Reading a minibinder interface on a carbonic anhydrase

The starting design is an 82-residue helical minibinder, and its target is a carbonic anhydrase from Candidatus Portnoybacteria. Every structure here is a model, so each effect on binding is a prediction, not a measurement.

Target sequence: MNTYAHKPPQAIVLSCIDFRFHEKLKDELKKEKINSFDLLCLAGGAKNLASPSKKIYQQIVIDNIKLAQKLHKIKMVVLCNHIDCGAYLPVGALALPKPTTKRRLAKAGGGSSQFKNIEKEIKFHQAELKKAENLIKKLFPDLRIKVVLLE

Starting design: QKYKDIEELEQAVLQQLREDGAYSYAAPNLLMGMIYNVMDDGDDMNAVMEKILADEAAANSDDPEVRADVAAIKRAIRKLLQ

Folding the sequences together gives this model.
């Protein structure tokens, strides 16, 4: 008997490396009844599809989705971003007076302080997720897509 | 109005940055951040552009690359408003 045999996972999930959101991701996926999934963690999550800092990051995501489709027979992609994402740090520098280095480190976070309020940050991430969704629809017309923004 | 939505405005500004020789990998994210930070319900794209030009906060970044990219974005927007 093969003790490593498994059913196909329900999805591949693209999410950020940010440790603060791993549990929230699992909880959100459980609410959506996604209990088995491949996990691809890259800094910025869906930024790597929507607005990659290098073209190769986008290709890495595309290649891993292809692999999961071929080998694991996944039928769904979950595109996940989160509030206060440090991979968007240049945007994070837009609006701040300069804080002291010690106070910023003690608060810990990545990028949310640049937005005037959380509603504007949500709209920014929704636009990023829409760009990523449109690319995946074009490249993988047979896959269902779910979009998640973790707060 | 000259641009009907955020997507048209974004593409016009990014193209002007390319023509200006000032395009960077950070520009799409900075521009979209600037747009969503200033935009209110009911604003058309001309109002958004004027609000971006009036917003001084982004120009005060302590990162010189961000300051340069913001300045380039504002210059591009000024050209598009002409």
């Amino acid at each position: 008997m093969n003790t490593y045999a498994h059913k196909p996972p329900q999805a591949i999930v693209l999410s950020c490396i940010d440790f603060r959101f791993h549990e929230k991701l699992k909880d959100e996926l459980k609410k959506e009844k996604i209990n088995s999934f491949d996990l691809l963690c890259l800094a910025g999550g869906a930024k790597n599809l929507a607005s990659p800092s290098k073209k190769i990051y986008q290709q890495i995501v595309i290649d891993n989705i292809k692999l999961a489709q071929k080998l694991h027979k996944i039928k769904m992609v979950v595109l996940c971003n989160h509030i206060d994402c440090g991979a968007y740090l240049p945007v994070g520098a837009l609006a701040l007076p300069k804080p002291t280095t010690k106070r910023r480190l003690a608060k810990a976070g990545g990028g949310s302080s640049q937005f005037k309020n959380i509603e504007k940050e949500i709209k920014f991430h929704q636009a990023e997720l829409k760009k990523a969704e449109n690319l995946i629809k074009k490249l993988f017309p047979d896959l269902r897509i779910k979009v998640v923004l973790l707060e | 109005q000259k641009y009907k939505d955020i997507e048209e405005l974004e593409q016009a500004v990014l193209q002007q940055l390319r023509e200006d020789g000032a395009y960077s990998y950070a520009a799409p994210n900075l521009l979209m951040g600037m747009i969503y930070n200033v935009m209110d319900d009911g604003d058309d794209m001309n109002a958004v552009m004027e609000k971006i030009l009036a917003d001084e906060a982004a120009a005060n970044s302590d990162d010189p690359e961000v300051r340069a990219d913001v300045a380039a974005i504002k210059r591009a927007i000024r050209k598009l408003l002409q």

The binder sits mainly on its second helix. There, Asn29 hydrogen-bonds to target Lys47 and Ser51, Leu30 rests on target Pro90, Met32 and Tyr36 lie against target Phe124, and Asn37 hydrogen-bonds to the backbone of target Gln114 and Lys116. Around this helix, binder Glu10, Asp40 and Asp41 form salt bridges with target Lys131, Lys120 and Lys123, respectively.

Each mutant is compared with the parent sequence, meaning the best design so far. All swaps are in the binder.

1. Problem: Suppose E10L and D62E are swapped in. Is that a predicted upgrade for binding? Solution: No, a large downgrade. The mutant has no reliable modelled placement on the target. Glu10, in the first helix, pairs with target Lys131, which uncharged leucine cannot do. Loop residue Asp62 only grazes target Lys98 and keeps its charge as glutamate, so the lost salt bridge is the likelier cause.

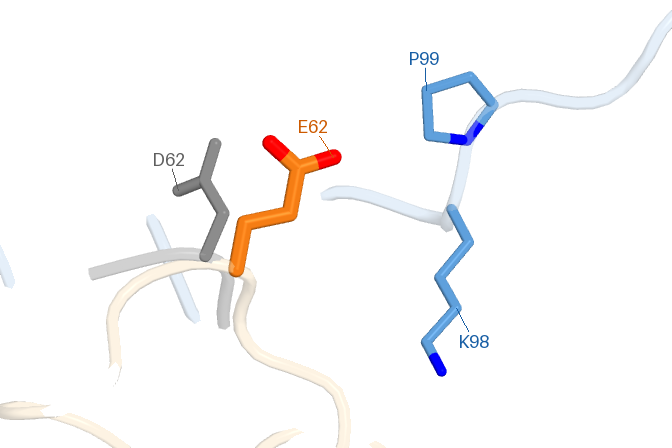
D62E is shown near target Lys98 and Pro99, with the old side chain gray, the new one orange and target residues blue, as in every close-up. Here and below, any dashes link polar atoms that lie close in one sampled model; the text counts only contacts that most of the models share.

2. Problem: With M32I and Y36V, is the binder expected to hold the target more firmly? Solution: No, less firmly. Ile32 still meets target Phe124. Val36 keeps target Lys123 and Phe124 and the backbone hydrogen bond to Lys120, trading Ala127 for Phe115. These similar contacts explain little, although both new side chains branch close to the backbone and may suit the second helix less well.

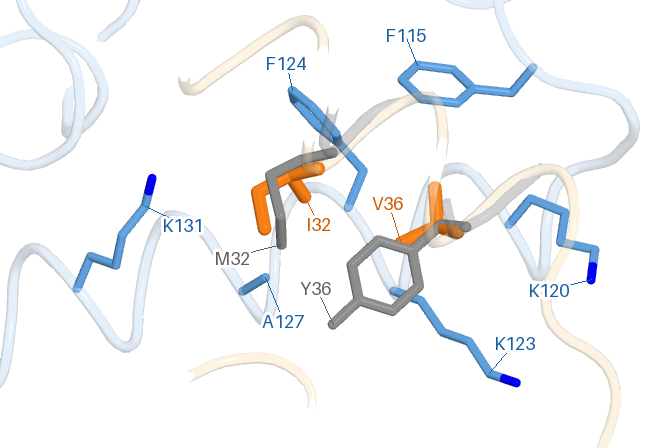
Y36V and M32I are shown with target Phe115, Lys120, Lys123, Phe124 and Ala127.

3. Problem: Is the pair Y25V and Y36F a predicted upgrade over the parent sequence? Solution: Yes, it is an upgrade, and both swaps carry forward. Loop residue Val25 touches target Ser53, as tyrosine does. Phe36 keeps the ring against target Lys123, Phe124 and Ala127, though its backbone hydrogen bond to Lys120 is absent in this model. Shedding a hydroxyl may suit this largely nonpolar patch, but no added contact explains the gain.

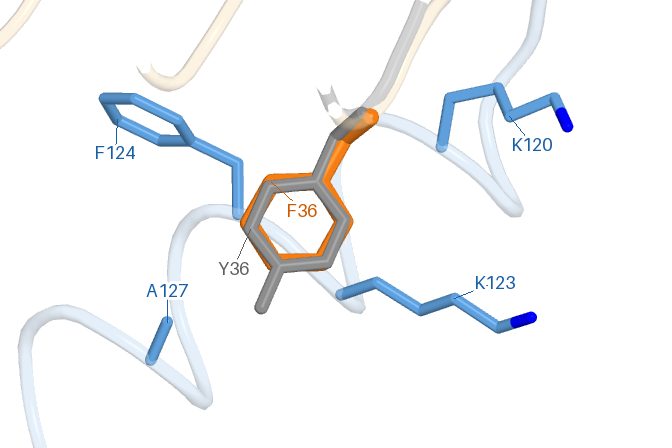
Y36F is shown with target Lys120, Lys123, Phe124 and Ala127.

4. Problem: How is predicted binding affected by N29L and D41I? Solution: Very negatively. The model cannot settle on a bound arrangement. In the parent sequence, Asn29 hydrogen-bonds to target Lys47 and Ser51 while resting on Tyr88 and Phe124, and loop residue Asp41 pairs with target Lys123. Hydrocarbon side chains can make none of those polar links, so either swap could be responsible.

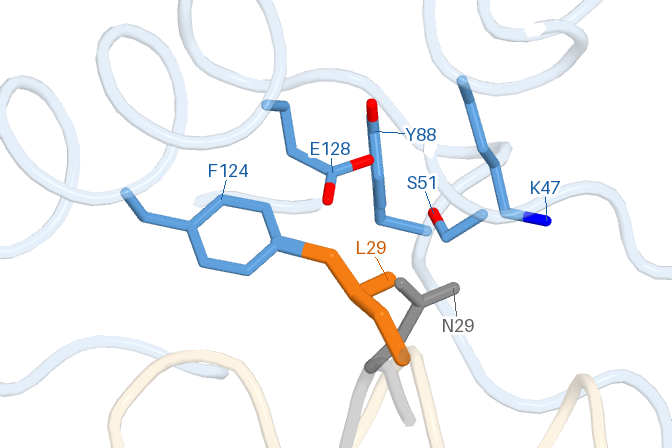
N29L is shown with target Lys47, Ser51, Tyr88 and Phe124.

5. Problem: Does the mutant with G33V and D63L sort as a stronger predicted binder, a weaker one, or no change? Solution: A stronger binder, and it becomes the parent sequence. Gly33, in the second helix, hardly reaches the target, whereas valine lies against target Gln114, Phe115 and Phe124. In a loop, Asp63 only brushes target Ala93, whereas leucine meets target Val91. The binder shifts and Asn29 leaves target Phe124. Both swaps add nonpolar contact, which plausibly explains the gain, though their shares are unknown.

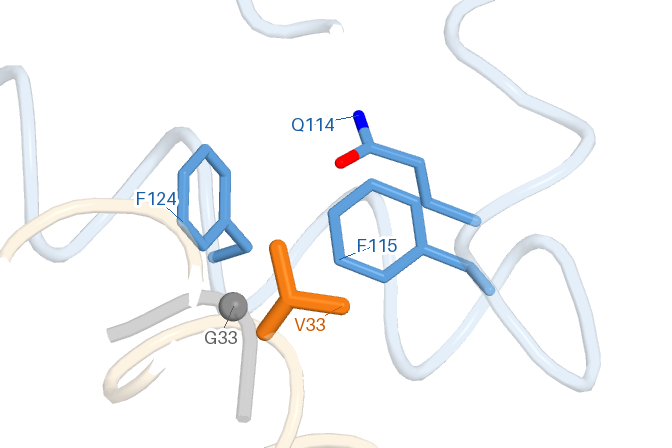
G33V is shown with target Gln114, Phe115 and Phe124.

6. Problem: Do F36L and E65R make the modelled binder stickier? Solution: Yes, stickier, and both carry forward. Leu36 keeps target Lys123 and Phe124, gives up Ala127, and lies along Lys120, to which the backbone at 36 is hydrogen-bonded in both models. As the binder shifts, Asn29 regains target Phe124, while binder Asp41 and Asp55 lose salt bridges to target Lys123 and Lys116. Leucine may fit the lysines' hydrocarbon stems well. Position 65, in the fifth helix, has no consistent target contact either way, but an indirect effect remains possible.

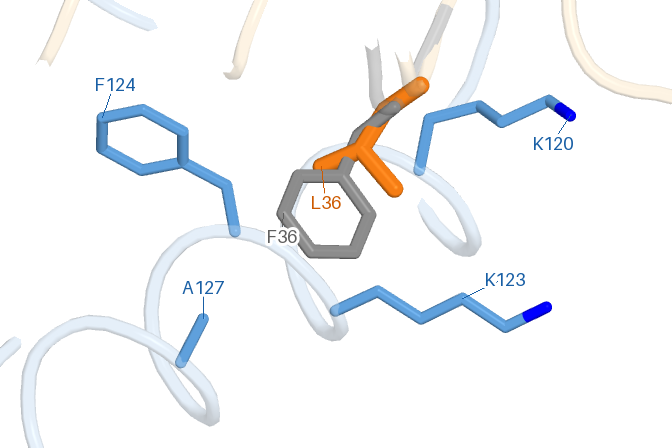
F36L is shown with target Lys120, Lys123, Phe124 and Ala127.

7. Problem: Suppose N37S and L63I go in. Would predicted binding be upgraded? Solution: No, sharply downgraded. Asn37 hydrogen-bonds to the backbone of target Gln114 and Lys116 and rests on Phe115, while the shorter serine just skims Lys116. Position 63 moves from target Gly92 and Ala93, its partners in the parent sequence, to Leu94. In the shifted complex, Asn29 gains target Val91 and a hydrogen bond to Glu128 but loses its bond to Lys47. Serine probably lacks the reach to anchor this end of the helix.

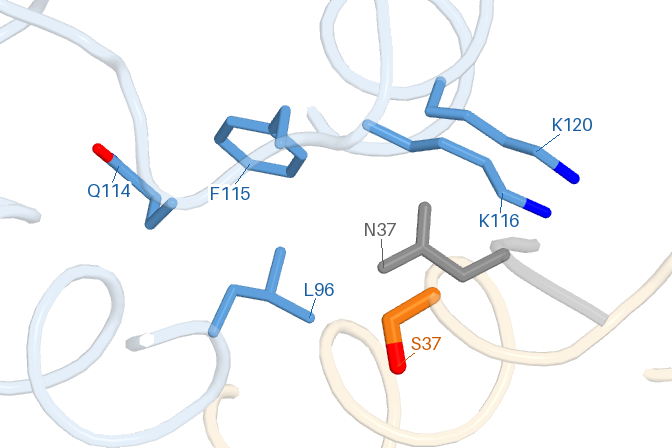
N37S is shown with target Gln114, Phe115, Lys116 and Lys120.

8. Problem: Given N29Q and L36Y, would the binder be expected to grip more firmly? Solution: No, far less firmly. Gln29 keeps target Lys47 and Tyr88, adding a hydrogen bond to the Tyr88 backbone, but loses Ser51 and Phe124. Tyr36 regains target Ala127 and loses Lys120. The binder shifts, and its Asp40 and Asp41 recover salt bridges to target Lys120 and Lys123. Those bridges apparently cannot offset a poorer fit along the helix.

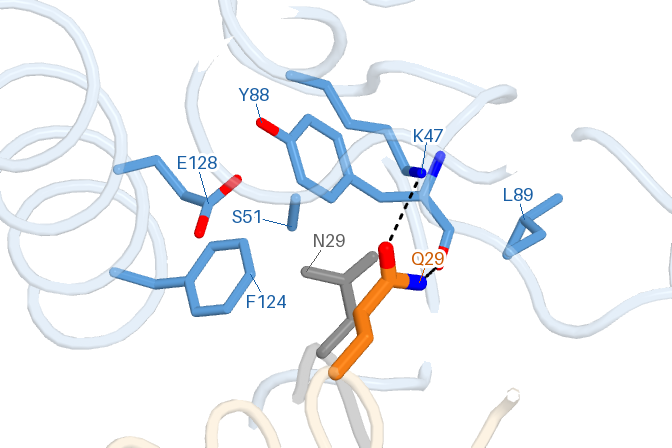
N29Q is shown with target Lys47, Ser51, Tyr88 and Phe124.

9. Problem: Is the mutant with V25L and M32E a predicted upgrade on the parent sequence? Solution: No, it is a large downgrade. Leu25 makes fuller contact with target Ser53 than valine does, and Glu32 stays on target Phe124 while adding a salt bridge to Lys131. The contacts alone do not explain the loss. One possibility is that a carboxylate sheds water at a cost beside the ring, where nonpolar methionine sits easily.

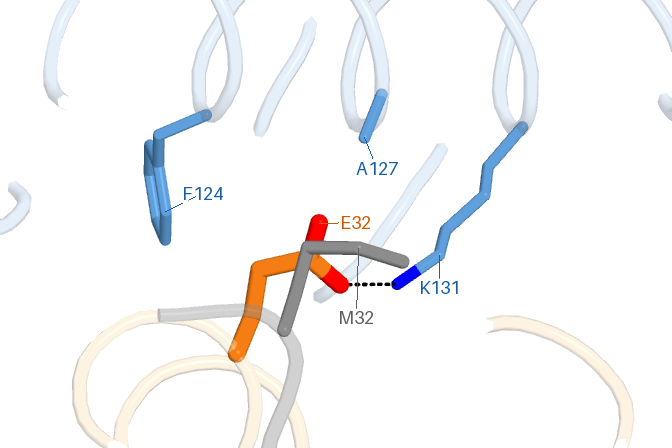
M32E is shown with target Phe124, Ala127 and Lys131.

10. Problem: How do E10K and N37L affect predicted binding? Solution: Very negatively, leaving no dependable model of the complex. Lys10 puts a positive charge where glutamate pairs with target Lys131. Leu37 is about the size of asparagine but has no amide to bond with the backbone of target Gln114 and Lys116. Either change could unseat the binder.

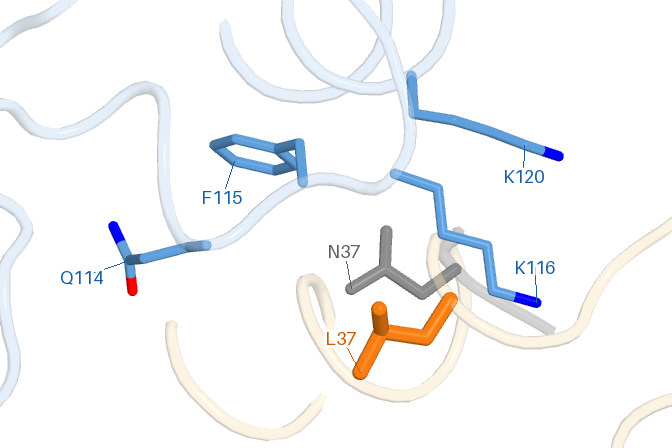
N37L, laid onto the parent sequence's pose, is shown with target Gln114, Phe115, Lys116 and Lys120.

11. Problem: Which bin does the prediction give N29Q with V33M: stronger, weaker or unchanged? Solution: Much weaker. Gln29 touches target Ser51, Tyr88 and Val91 but makes neither of asparagine's hydrogen bonds. Met33 keeps valine's partners and adds target Tyr88, while binder Asn37 loses target Phe115. The lost bonds may account for the drop, and the longer methionine may also crowd the interface.

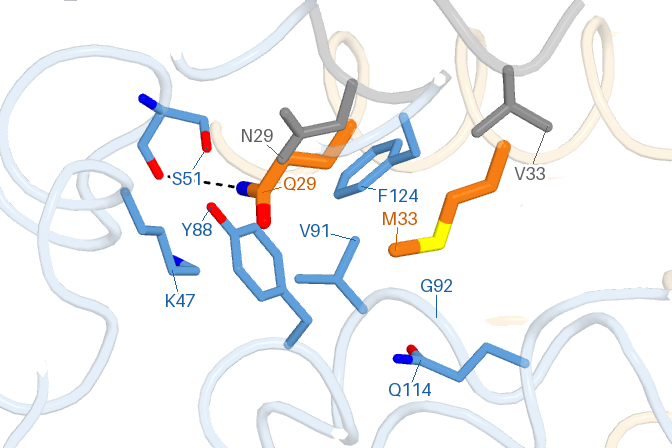
N29Q and V33M are shown with target Lys47, Ser51, Tyr88, Val91, Gln114 and Phe124.

12. Problem: Are L36E and N37M expected to make the binder stickier? Solution: No, far less sticky, with no trustworthy placement on the target. Glu36 brings charge to the spot where leucine covers target Phe124 and the flanks of Lys120 and Lys123. Met37 removes the amide that bonds to the target's backbone. Each swap plausibly mismatches its surroundings, even with lysines close to the new acid.

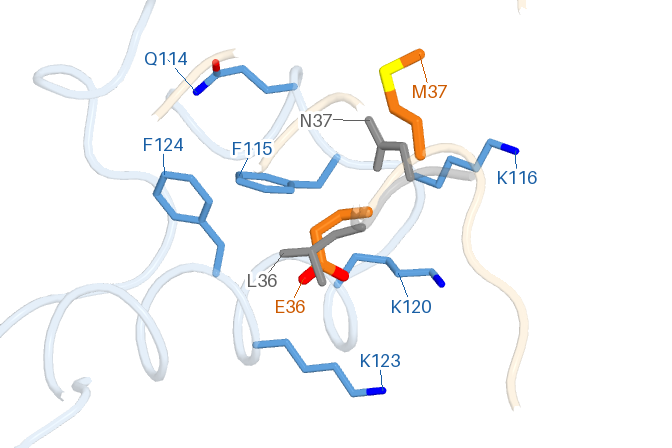
L36E and N37M, laid onto the parent sequence's pose, are shown with target Gln114, Phe115, Lys116, Lys120, Lys123 and Phe124.

13. Problem: Suppose the swaps are E10D and M32I. Is an upgrade in binding predicted? Solution: No, a large downgrade. Asp10 still pairs with target Lys131 and Ile32 still meets target Phe124, but the binder shifts and its Asn37 loses target Phe115. A shorter acid or a stiffer, branched side chain may preserve its own contact at the expense of the overall fit. M32I also appears in the weaker mutant 2, though it is never tested alone.

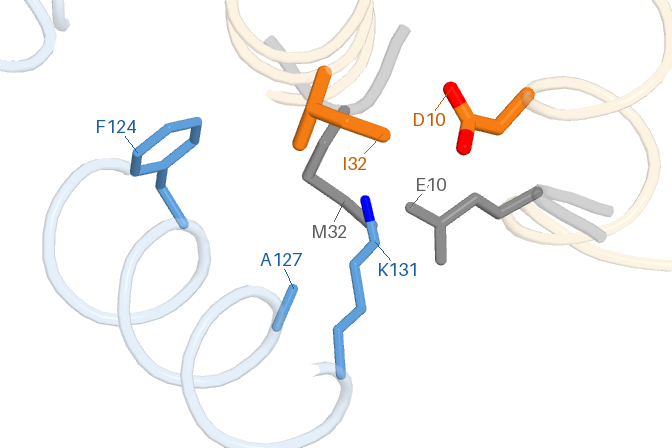
M32I and E10D are shown with target Phe124, Ala127 and Lys131.

14. Problem: With L63I and V66T, would the modelled binder hold on more firmly? Solution: No, about as firmly as before, so the parent sequence stays. Leu63 rests on target Gly92 and Ala93, and Val66, in the fifth helix, on target Pro90. Ile63 only grazes target Pro90 and Ala93, and the more polar Thr66 only grazes Pro90 and Leu94. This patch seems tolerant, which points to N37S as the main problem in mutant 7.

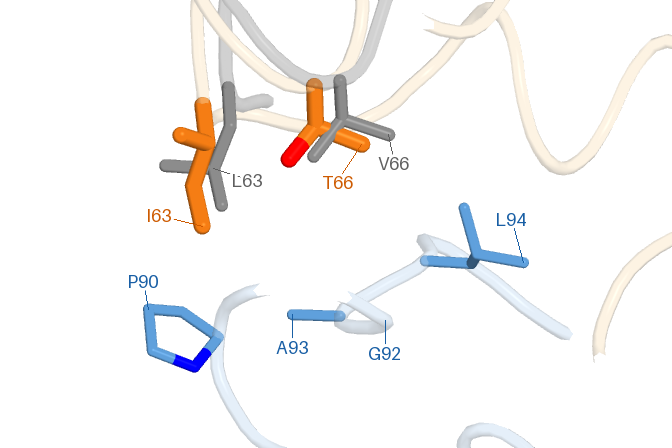
L63I and V66T are shown with target Pro90, Gly92, Ala93 and Leu94.

15. Problem: Is the combination of E10R and N37E a predicted upgrade? Solution: No, it is a steep downgrade, and the model finds no convincing bound position. Arg10 replaces the partner of target Lys131 with a like charge. Glu37 can accept hydrogen bonds but, unlike asparagine, cannot donate one to a backbone carbonyl in the target loop around Phe115. Both probably hurt, but their effects cannot be separated.

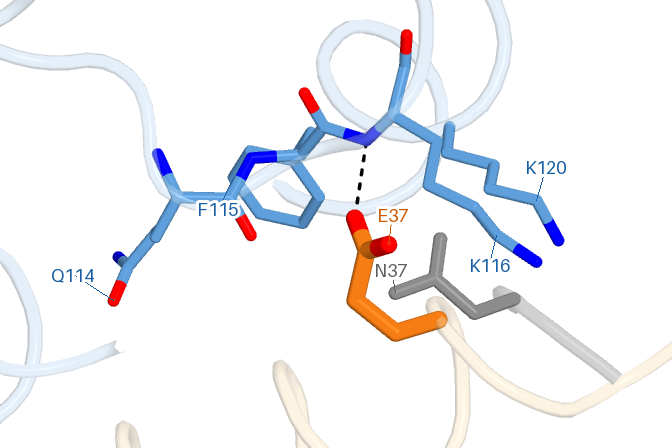
N37E is shown with target Gln114, Phe115, Lys116 and Lys120.

16. Problem: What do V25K and N29Q do to predicted binding? Solution: They weaken it greatly. Lys25, like valine, hardly reaches target Ser53. The binder shifts, and Gln29 keeps target Tyr88 and Phe124 but hydrogen-bonds to Gln114 and the Tyr88 backbone instead of Lys47 and Ser51. All three Gln29 mutants lose the Ser51 bond and fare far worse, suggesting that one extra carbon misplaces the amide.

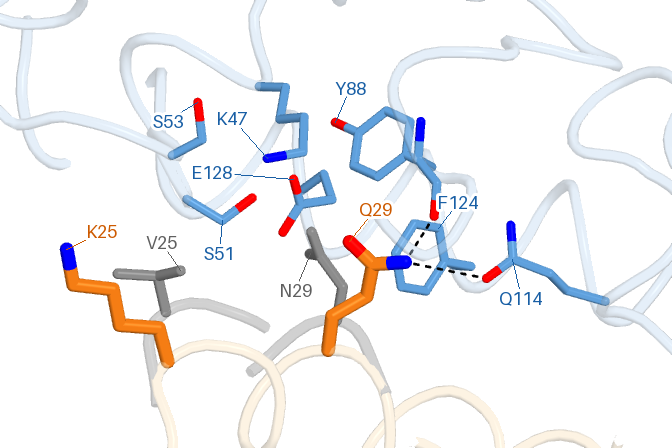
N29Q and V25K are shown with target Lys47, Ser51, Ser53, Tyr88, Gln114 and Phe124.

The best design overall is mutant 6, which differs from the start by Y25V, G33V, Y36L, D63L and E65R. It is predicted to bind far better than the starting design, and its interface is modelled with confidence.

Final design: QKYKDIEELEQAVLQQLREDGAYSVAAPNLLMVMILNVMDDGDDMNAVMEKILADEAAANSDLPRVRADVAAIKRAIRKLLQ

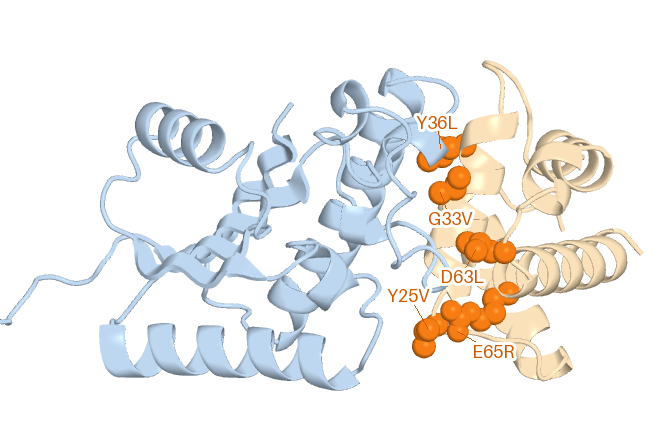
The whole final complex is shown with the target pale blue, the binder pale orange and the side chains that differ from the start as orange spheres.

What does this target want? With the caution that every swap comes in a pair, the predictions favor a binder helix with a nonpolar middle and a short amide on either side. Binder Met32, Val33 and Leu36 cover target Phe124 and its neighbors. Asn29 bonds to target Lys47 and Ser51, and Asn37 to the backbone of target Gln114 and Lys116. Beyond that helix, they favor Glu10 opposite target Lys131 and a nonpolar residue at 63 against the target loop around Gly92, with some latitude at 63 and 66.

The predictions argue against replacing either asparagine, shortening Glu10 or removing its negative charge, and placing acids or side chains that branch near the backbone at 32 or 36. They also give little reason to chase extra salt bridges: on this lysine-rich surface, the modelled fit of the central helix appears to matter more.